User: The target is a DUF721 domain-containing protein: MTPPPKQQAHTRPLSEALGANAMLGNLLERLRESEARLRCVRQVLPPAMRAHVRGGVLDEEGWNLLVPNSAVAAKLRQCLPLIEQVLLEDGWRRVALRVKVQAPER

The starting binder is a nanobody, numbered sequentially along its chain: EVQLVESGGGVVQPGGSLRLSCAASGSTSNIKGMYWYRQAAGIERELIATIRTDGKTAYVDSVKGRFTISRDNSENTMYLQMNSLRAEDTGLYYCAARSAIDDTYILYWGQGTLVTVSS

A model of the two together, with the target as the first chain:
């Protein structure tokens, strides 16, 4: 419940330590959910598009789908309603799908 | 294991209509959703329509309002009614089905049926 001890000169309040640990747990769960949703989406995407689409931030309002450029973004946006249906088939709760352009990692 | 067989492709003039069929056989009780894809020459295969087991449908923007996907559960057959056809609709049309086996989903494909829209 308490987050791992950090290099600190003073005692942390228990409520703050518990809140920090819960925030880390929520982040890890959101990352795992984002990856699981991505595996679902990739299953129905064409191979070339599959390689370009990554999972991004998942929050209560939506899920980011990351793409390398505007051309891939335009293609992905055209099929968002189809992607939403596939996610619902797998039992994922409905969230808004947001397409974001992000340059590939170097 | 699921087997899919498409039919109904052909040659039609612009503005015309075709109805594609996809007959599913095998372990069809595990199908979670069915799909139509199309592939134009020189372009990768694209997902164009979906239908869930509860009957809800979705379409890519370029076919919305012109194409209608439907399903006859008594015959394990999915249809794609294509109206107001355009030259850019020419291509191979594939049906696909997602089936759940154990903890994984498997995507099965038909062989494709050719649709040609030309004057």
């Amino acid at each position: 419940m308490t987050p791992p001890p950090k290099q600190q000169a003073h005692t942390r309040p228990l409520s703050e330590a518990l809140g920090a640990n819960a925030m880390l747990g929520n982040l890890l769960e959101r990352l795992r959910e984002s990856e699981a949703r991505l595996r679902c989406v990739r299953q129905v995407l064409p191979p070339a598009m599959r390689a370009h689409v990554r999972g991004g931030v998942l929050d209560e309002e939506g899920w980011n789908l990351l793409v390398p450029n505007s051309a891939v973004a335009a293609k992905l946006r055209q099929c968002l309603p189809l992607i939403e249906q596939v996610l619902l088939e797998d039992g994922w709760r409905r969230v808004a799908l947001r397409v974001k352009v992000q340059a590939p990692e170097r | 294991e699921v087997q899919l067989v498409e039919s109904g492709g052909g040659v039609v003039q612009p503005g015309g209509s075709l109805r594609l069929s996809c007959a599913a056989s095998g372990s069809t009780s595990n199908i979670k959703g069915m799909y139509w894809y199309r592939q134009a020459a020189g372009i990768e295969r694209e997902l164009i329509a979906t239908i869930r087991t509860d009957g809800k449908t979705a379409y890519v923007d370029s076919v919305k309002g012109r194409f209608t996907i439907s399903r006859d559960n008594s015959e394990n057959t999915m249809y794609l009614q294509m109206n107001s056809l355009r030259a850019e609709d020419t291509g191979l049309y594939y049906c696909a089905a997602r089936s759940a086996i154990d903890d994984t989903y498997i995507l099965y494909w038909g062989q494709g049926t050719l649709v040609t829209v030309s004057s």

Model: All the structures and outcomes here are computed predictions, with no experimental check behind them.

User: What do R52Y and Y105F do to the binder in the first round?

Model: Together they are predicted to impair binding. In the parent sequence, Arg52 of CDR2 hydrogen-bonds to target Gln85 and lies against Leu88. Tyr105 of CDR3 rests on target Asp90 and bonds through its backbone to Gln43. The variant has no reliable pose, so I cannot separate the cost of losing the flexible arginine from that of losing the tyrosine hydroxyl.

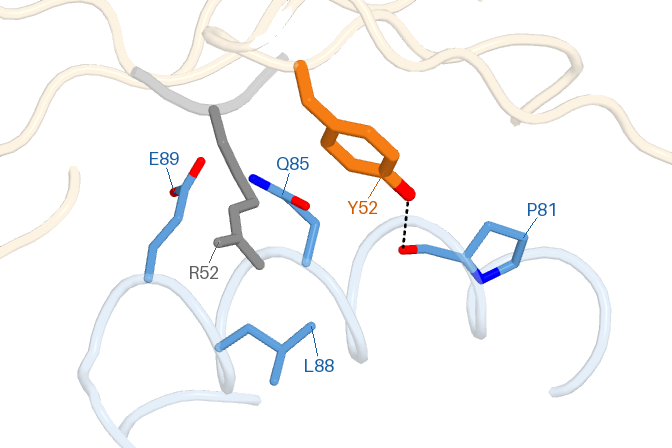
R52Y is shown with target Pro81, Gln85, Leu88 and Glu89, with the old side chain gray, the new one orange and target residues blue. Dashes in these pictures mark polar contacts in a single prediction; the text counts only contacts that most of the models share.

User: What about Y35K with T57N?

Model: The modelled interaction gets weaker. Tyr35 in CDR1 sits against target Val86 and hydrogen-bonds to Glu89, while the backbone of Thr57 in CDR2 bonds to target Gln85. Lysine could complement the glutamate but may cover the valine less well than a ring does. That remains a guess, since two changes are involved and the variant's placement is uncertain.

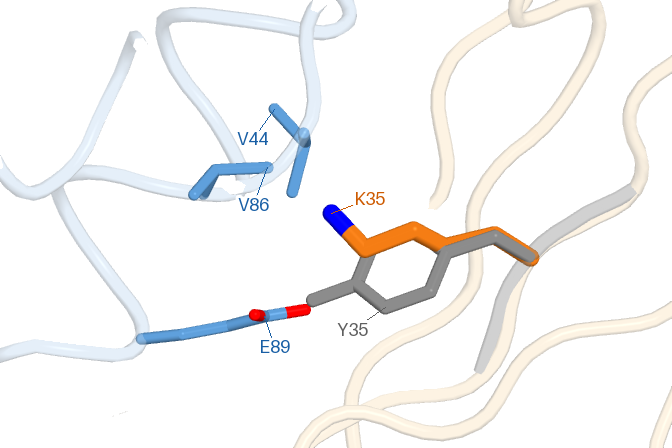
Y35K is laid onto the parent's pose beside target Val44, Val86 and Glu89.

User: And Y35R with A58Q?

Model: This pair is a predicted loss. Arginine replaces the same aromatic ring, and glutamine enlarges Ala58, a CDR2 residue nestled against target Pro81, Leu82 and Gln85. Long polar side chains may suit these partly nonpolar helix surfaces poorly, though no dependable pose emerges to show it.

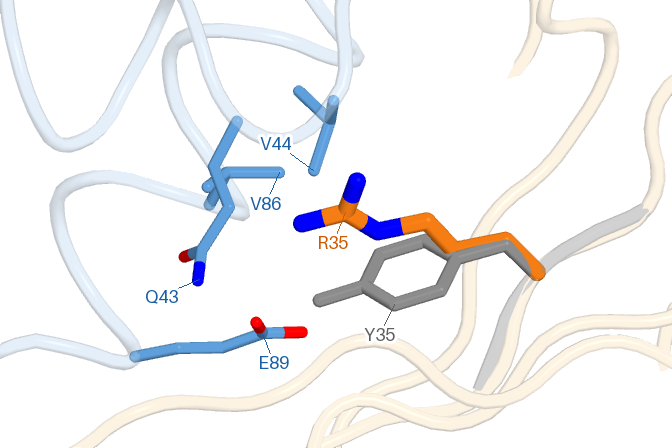
Y35R is overlaid on the parent's pose with target Gln43, Val44, Val86 and Glu89.

User: How does K32R fare alone?

Model: It is predicted to be tolerated, without a clear gain, so the parent sequence stays. Lys32 in CDR1 only grazes target Glu89, whereas arginine settles against it, and binder Arg98 gains packing against target Gln43. The positive charge is conserved, which may be why so little changes.

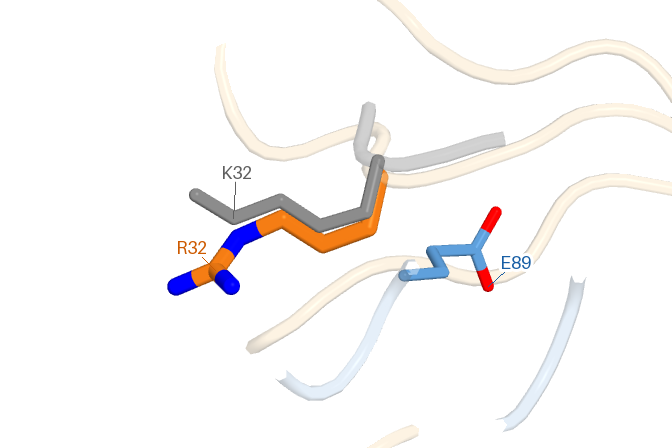
K32R is shown beside target Glu89.

User: What happens with K32Y and R98K?

Model: They are predicted to weaken binding. Arg98 in CDR3 hydrogen-bonds to target Gln43 and forms salt bridges with Glu89 and Asp90. Lysine keeps the charge but lacks the broad guanidinium group that can engage several partners, and K32Y removes a positive charge near the same acidic patch. Either could matter, as the variant cannot be placed with confidence.

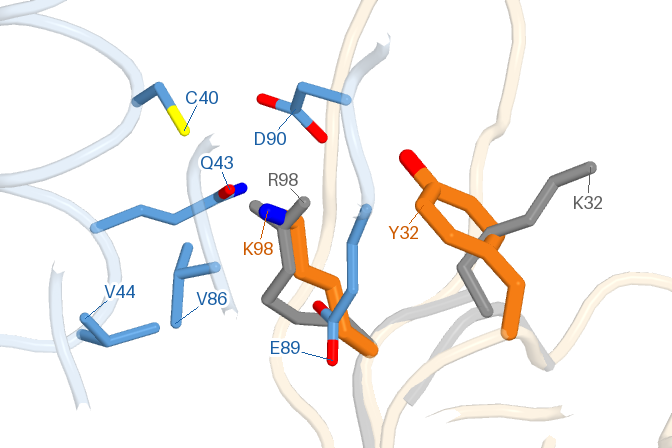
R98K and K32Y are laid onto the parent's pose near target Gln43, Glu89 and Asp90.

User: What comes of T53S with Y59L?

Model: The result is a predicted gain, and this becomes the parent sequence. Both changes are in CDR2. Position 53 has no lasting target contact before or after, and where Tyr59 brushes target Pro81 and Leu82, leucine brushes only Leu82.

Elsewhere, binder Lys32 now packs against target Glu89 and binder Arg98 against target Gln43. Binder Val60 moves from target Gln78 to Leu82, and binder Tyr35 stops packing against target Glu89. The smaller side chains may let the binder seat differently, but neither can be credited alone.

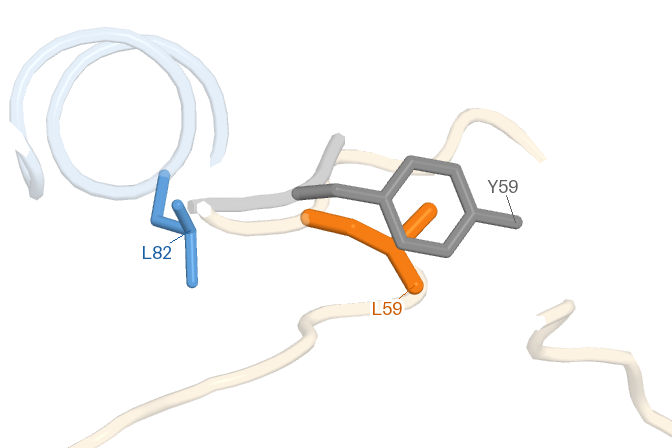
Y59L is shown beside target Leu82.

User: On that parent sequence, what do R52Y and A58S do?

Model: They are predicted to be severely damaging. Tyrosine replaces the arginine that bonds to target Gln85, and serine adds a hydroxyl where binder Ala58 meets target Pro81 and Leu82. Burying a polar group against those nonpolar residues could be costly, although there is no trustworthy pose to inspect.

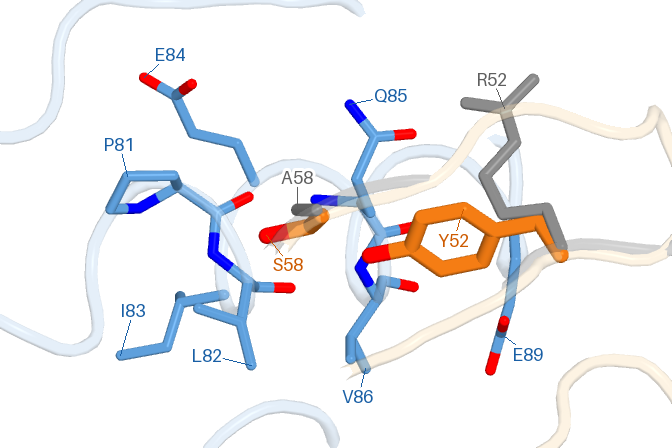
R52Y and A58S are overlaid on the parent's pose near target Pro81, Leu82, Gln85 and Glu89.

User: What about G33K?

Model: The modelled interaction gets much weaker. Gly33 in CDR1 just reaches target Glu89, so a lysine might seem well placed for a salt bridge, yet the variant finds no convincing pose. There may be too little room for a long side chain, or the loop may need glycine's backbone freedom.

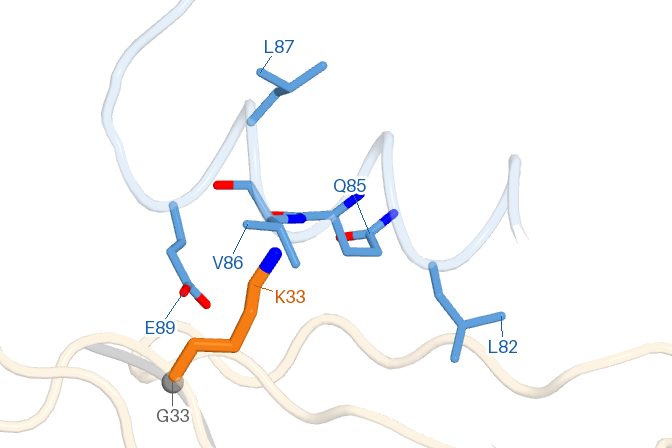
G33K is laid onto the parent's pose with target Leu82, Gln85, Val86 and Glu89.

User: How does K32R do on the current parent sequence?

Model: Predicted binding is again essentially unchanged, and the change is not kept. Binder Lys32 already rests against target Glu89, and arginine does likewise. Either long, positive side chain seems to serve.

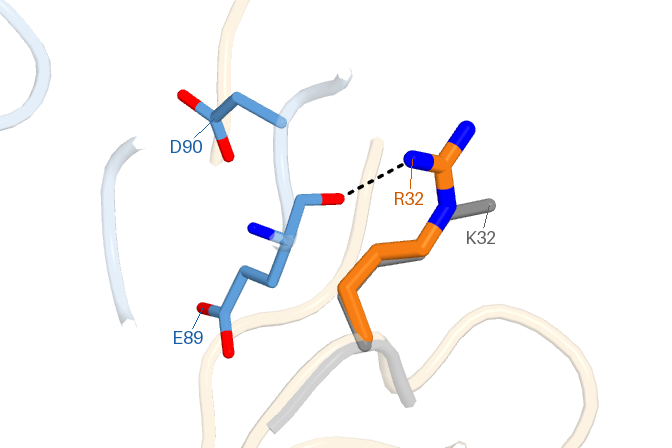
K32R is shown with target Glu89 and Asp90.

User: And a round with G33A and L107F?

Model: That combination is predicted to impair binding. Alanine, like glycine, makes only glancing contact with target Glu89. Leu107 in CDR3 skims target Gln43, but the phenylalanine lies against target Leu82, with the binder in a different pose. The new contact therefore belongs to another arrangement, which added bulk at either position could have prompted.

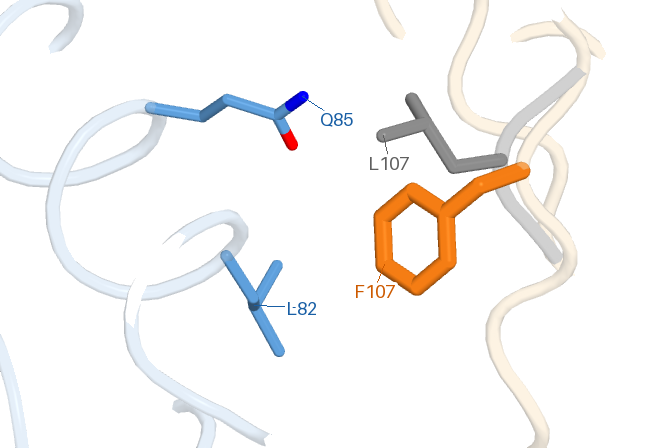
L107F is shown with target Leu82 and Gln85, with the old binder laid onto the new pose.

User: What do R52H and A58I give?

Model: They give a large predicted loss. Histidine lacks the reach of the arginine that bonds to target Gln85. Isoleucine is nonpolar like target Pro81 and Leu82, but its branched side chain may not fit where alanine does. With the variant's position unresolved, both explanations are tentative.

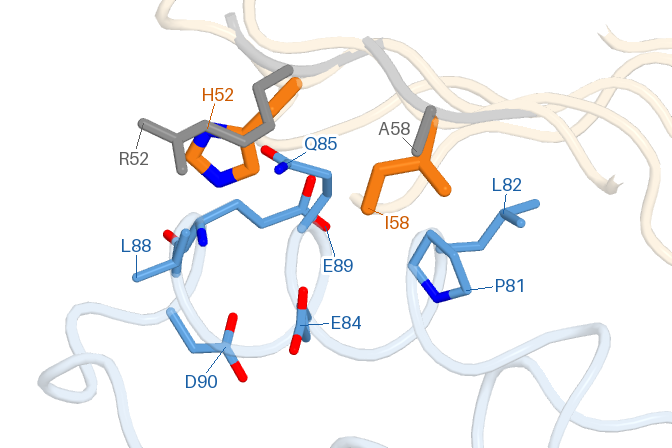
R52H and A58I are overlaid on the parent's pose near target Pro81, Leu82, Gln85 and Glu89.

User: What does Y35D do by itself?

Model: It is predicted to weaken binding sharply. In this parent sequence, Tyr35 covers target Val44 and Val86 and hydrogen-bonds to Glu89. No credible pose remains, but aspartate would presumably uncover the valines and bring a negative charge near the glutamate. Along with the lysine and arginine rounds, this suggests that the site prefers an aromatic ring to either charge.

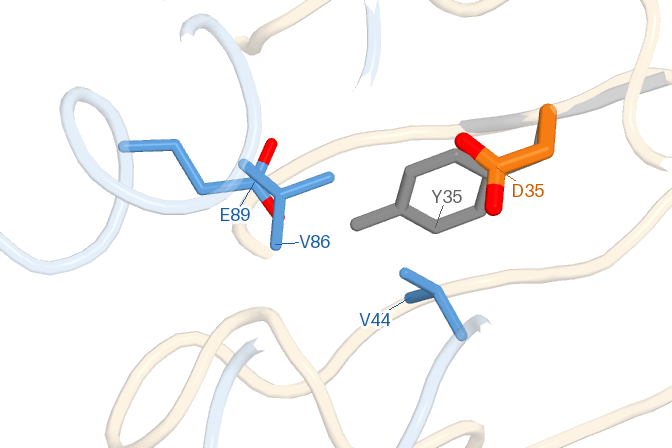
Y35D is laid onto the parent's pose beside target Val44, Val86 and Glu89.

User: How about R52H with T57N?

Model: These are predicted to be damaging. Binder His52 leans on target Glu89 and gives up arginine's hydrogen bond and packing with Gln85, which position 57 hardly touches as either threonine or asparagine. Binder Val60 regains target Gln78, while binder Arg98 loses its packing against target Gln43. The missing Gln85 bond is a plausible cause, though R52H is not tested alone.

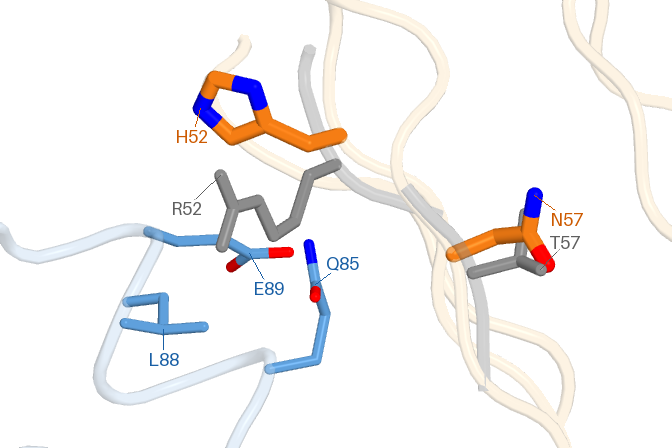
R52H and T57N are shown with target Gln85, Leu88 and Glu89.

User: What is the effect of L107T?

Model: The predicted loss is large, and the binder no longer has a well-defined pose. Its Leu107 only grazes target Gln43, so direct contacts do not explain this. Leucine may help shape CDR3 in a way that a small, polar threonine cannot.

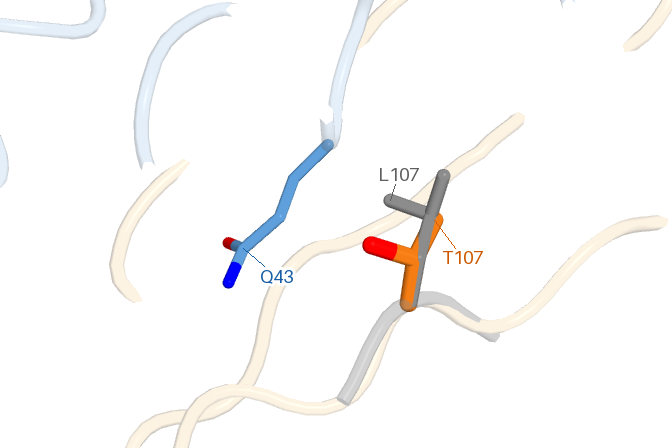
L107T is shown beside target Gln43.

User: And R52G with R98Y?

Model: The modelled interaction gets far weaker. Glycine removes the side chain that bonds to target Gln85, and tyrosine cannot reproduce binder Arg98's salt bridges with target Glu89 and Asp90. The variant cannot be reliably placed, which fits a role for these arginines as anchors without showing which matters more.

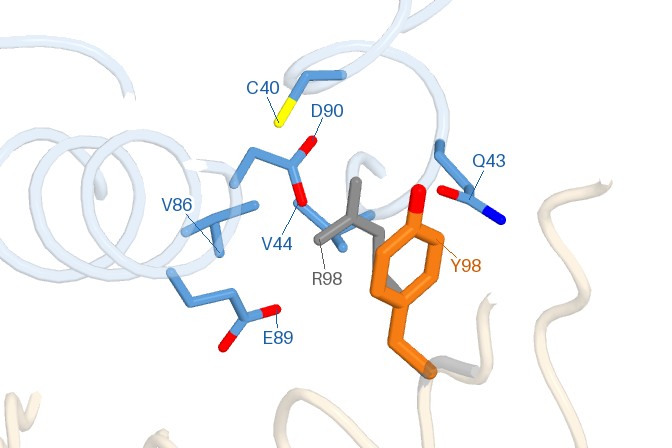
R98Y is overlaid on the parent's pose near target Gln43, Glu89 and Asp90.

User: What happens with A100K and D102S?

Model: They are predicted to improve binding, and both enter the parent sequence. Neither CDR3 position holds a steady target contact before or after, and binder Tyr35 loses its packing against target Val44, so the contacts do not account for the gain. Adding a lysine and removing an aspartate makes the loop more positive, which might suit target Glu89 and Asp90 from a distance.

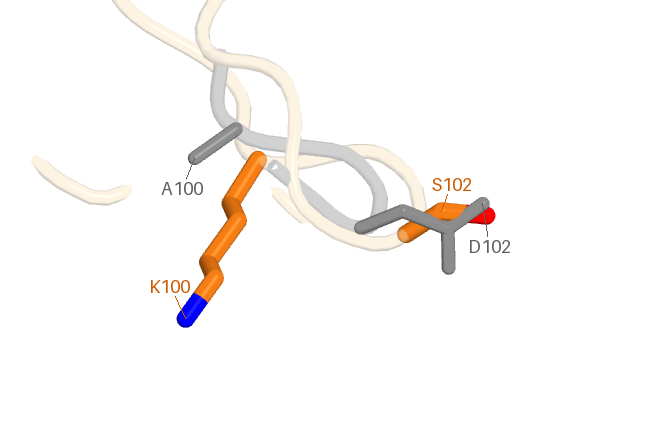
A100K and D102S are shown, with no target residue close enough to draw.

User: What about N30G?

Model: This change is predicted to strengthen binding and is carried forward. Position 30 in CDR1 has no persistent target contact as either residue, but the interface shifts. Binder Tyr35 returns to target Val44, binder Thr50 meets target Gln85, and the backbone of binder Ser53 hydrogen-bonds to target Glu89.

In exchange, target Glu89 loses its hydrogen bond with binder Tyr35 and its salt bridge with binder Arg98, and binder Leu47 leaves target Val44. Glycine may allow a loop shape that favors this seating.

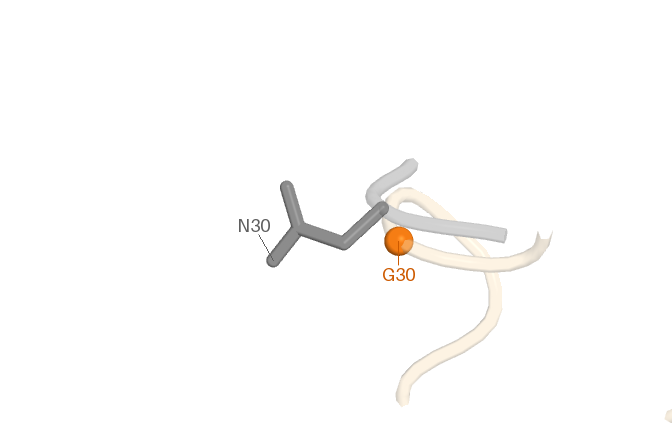
N30G is shown, with no target residue near enough to appear.

User: How do K56L and Y105L fare?

Model: They are predicted to impair binding severely. Position 56 in CDR2 only skims target Gln85 either way. Binder Leu105 keeps the backbone bond to target Gln43 but loses tyrosine's contact with Asp90.

Elsewhere, target Gln85 loses its bond to binder Arg52 and trades packing with binder Thr50 for Ala58. Binder Tyr35 regains its bond to target Glu89, and binder Leu47 replaces it against target Val44. The lost Asp90 contact, the lost Arg52 bond and the reduced positive charge could each contribute.

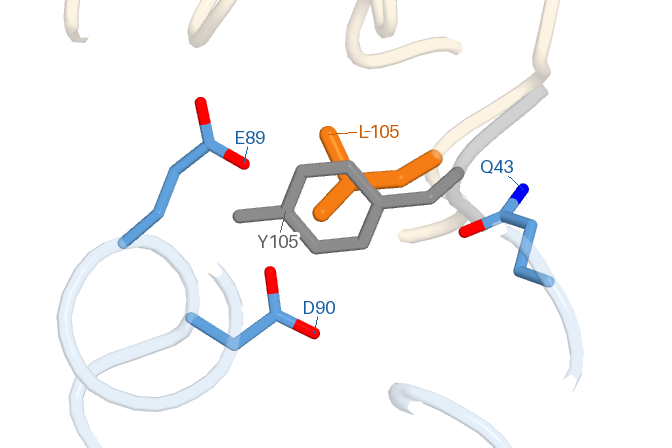
Y105L is shown with target Gln43, Glu89 and Asp90.

User: What does Y105R do?

Model: It is predicted to be tolerated but brings no clear advantage, so the parent sequence stands. Binder Arg105 keeps the backbone bond to target Gln43, and replaces tyrosine's packing against Asp90 with a salt bridge and a hydrogen bond to that residue's backbone. These may simply balance the lost ring contact, since charged groups must shed water to pair.

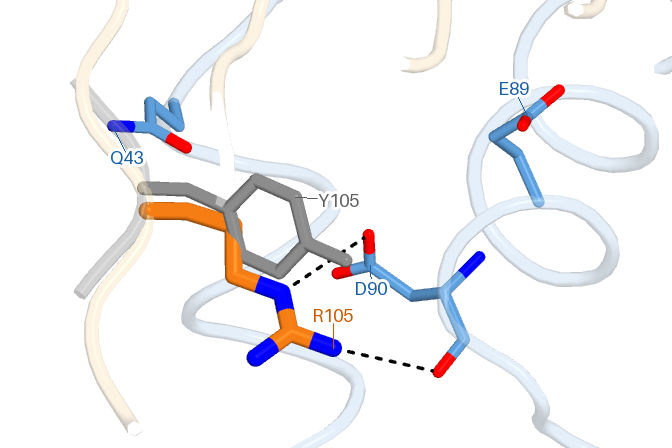
Y105R is shown with target Gln43, Glu89 and Asp90.

User: Which design comes out best overall?

Model: The best carries N30G, T53S, Y59L, A100K and D102S: EVQLVESGGGVVQPGGSLRLSCAASGSTSGIKGMYWYRQAAGIERELIATIRSDGKTALVDSVKGRFTISRDNSENTMYLQMNSLRAEDTGLYYCAARSKISDTYILYWGQGTLVTVSS

It represents a large predicted gain over the start, and its modelled interface is moderately confident.

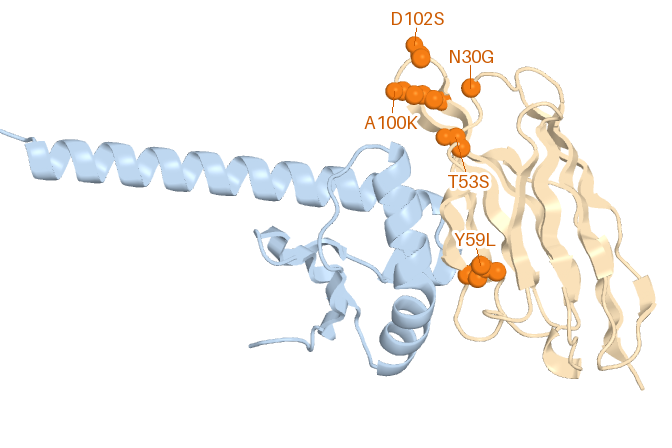
The whole final complex is shown with the target pale blue, the binder pale orange and side chains that differ from the start as orange spheres.

User: What does this target want from a binder?

Model: The predictions favor nonpolar cover for target Val44, Pro81, Leu82 and Val86. On the binder, that means an aromatic Tyr35 over the valines and a small Ala58 against the proline and leucine. Binder Tyr37, Leu47, Thr50 and Val60 complete this surface, and binder Glu44 meets target Pro46 and Ala48, though no round tests these positions.

They also favor long, positive side chains for the polar contacts: binder Arg52 for target Gln85 and Glu89, and binder Arg98 for target Gln43 and Asp90. The evidence for both, as for Ala58, comes only from paired changes. Binder position 32 accepts lysine or arginine beside target Glu89, and position 105 accepts tyrosine or arginine beside target Asp90.

The predictions argue against a charge at binder position 35, bulk at 33 or 58, and replacing Leu107 or either anchoring arginine. Every predicted gain comes from positions with little or no direct contact when changed, so the favored approach is to keep the central side chains and adjust the surrounding loops, here with smaller residues in CDR1 and CDR2 and a more positive CDR3.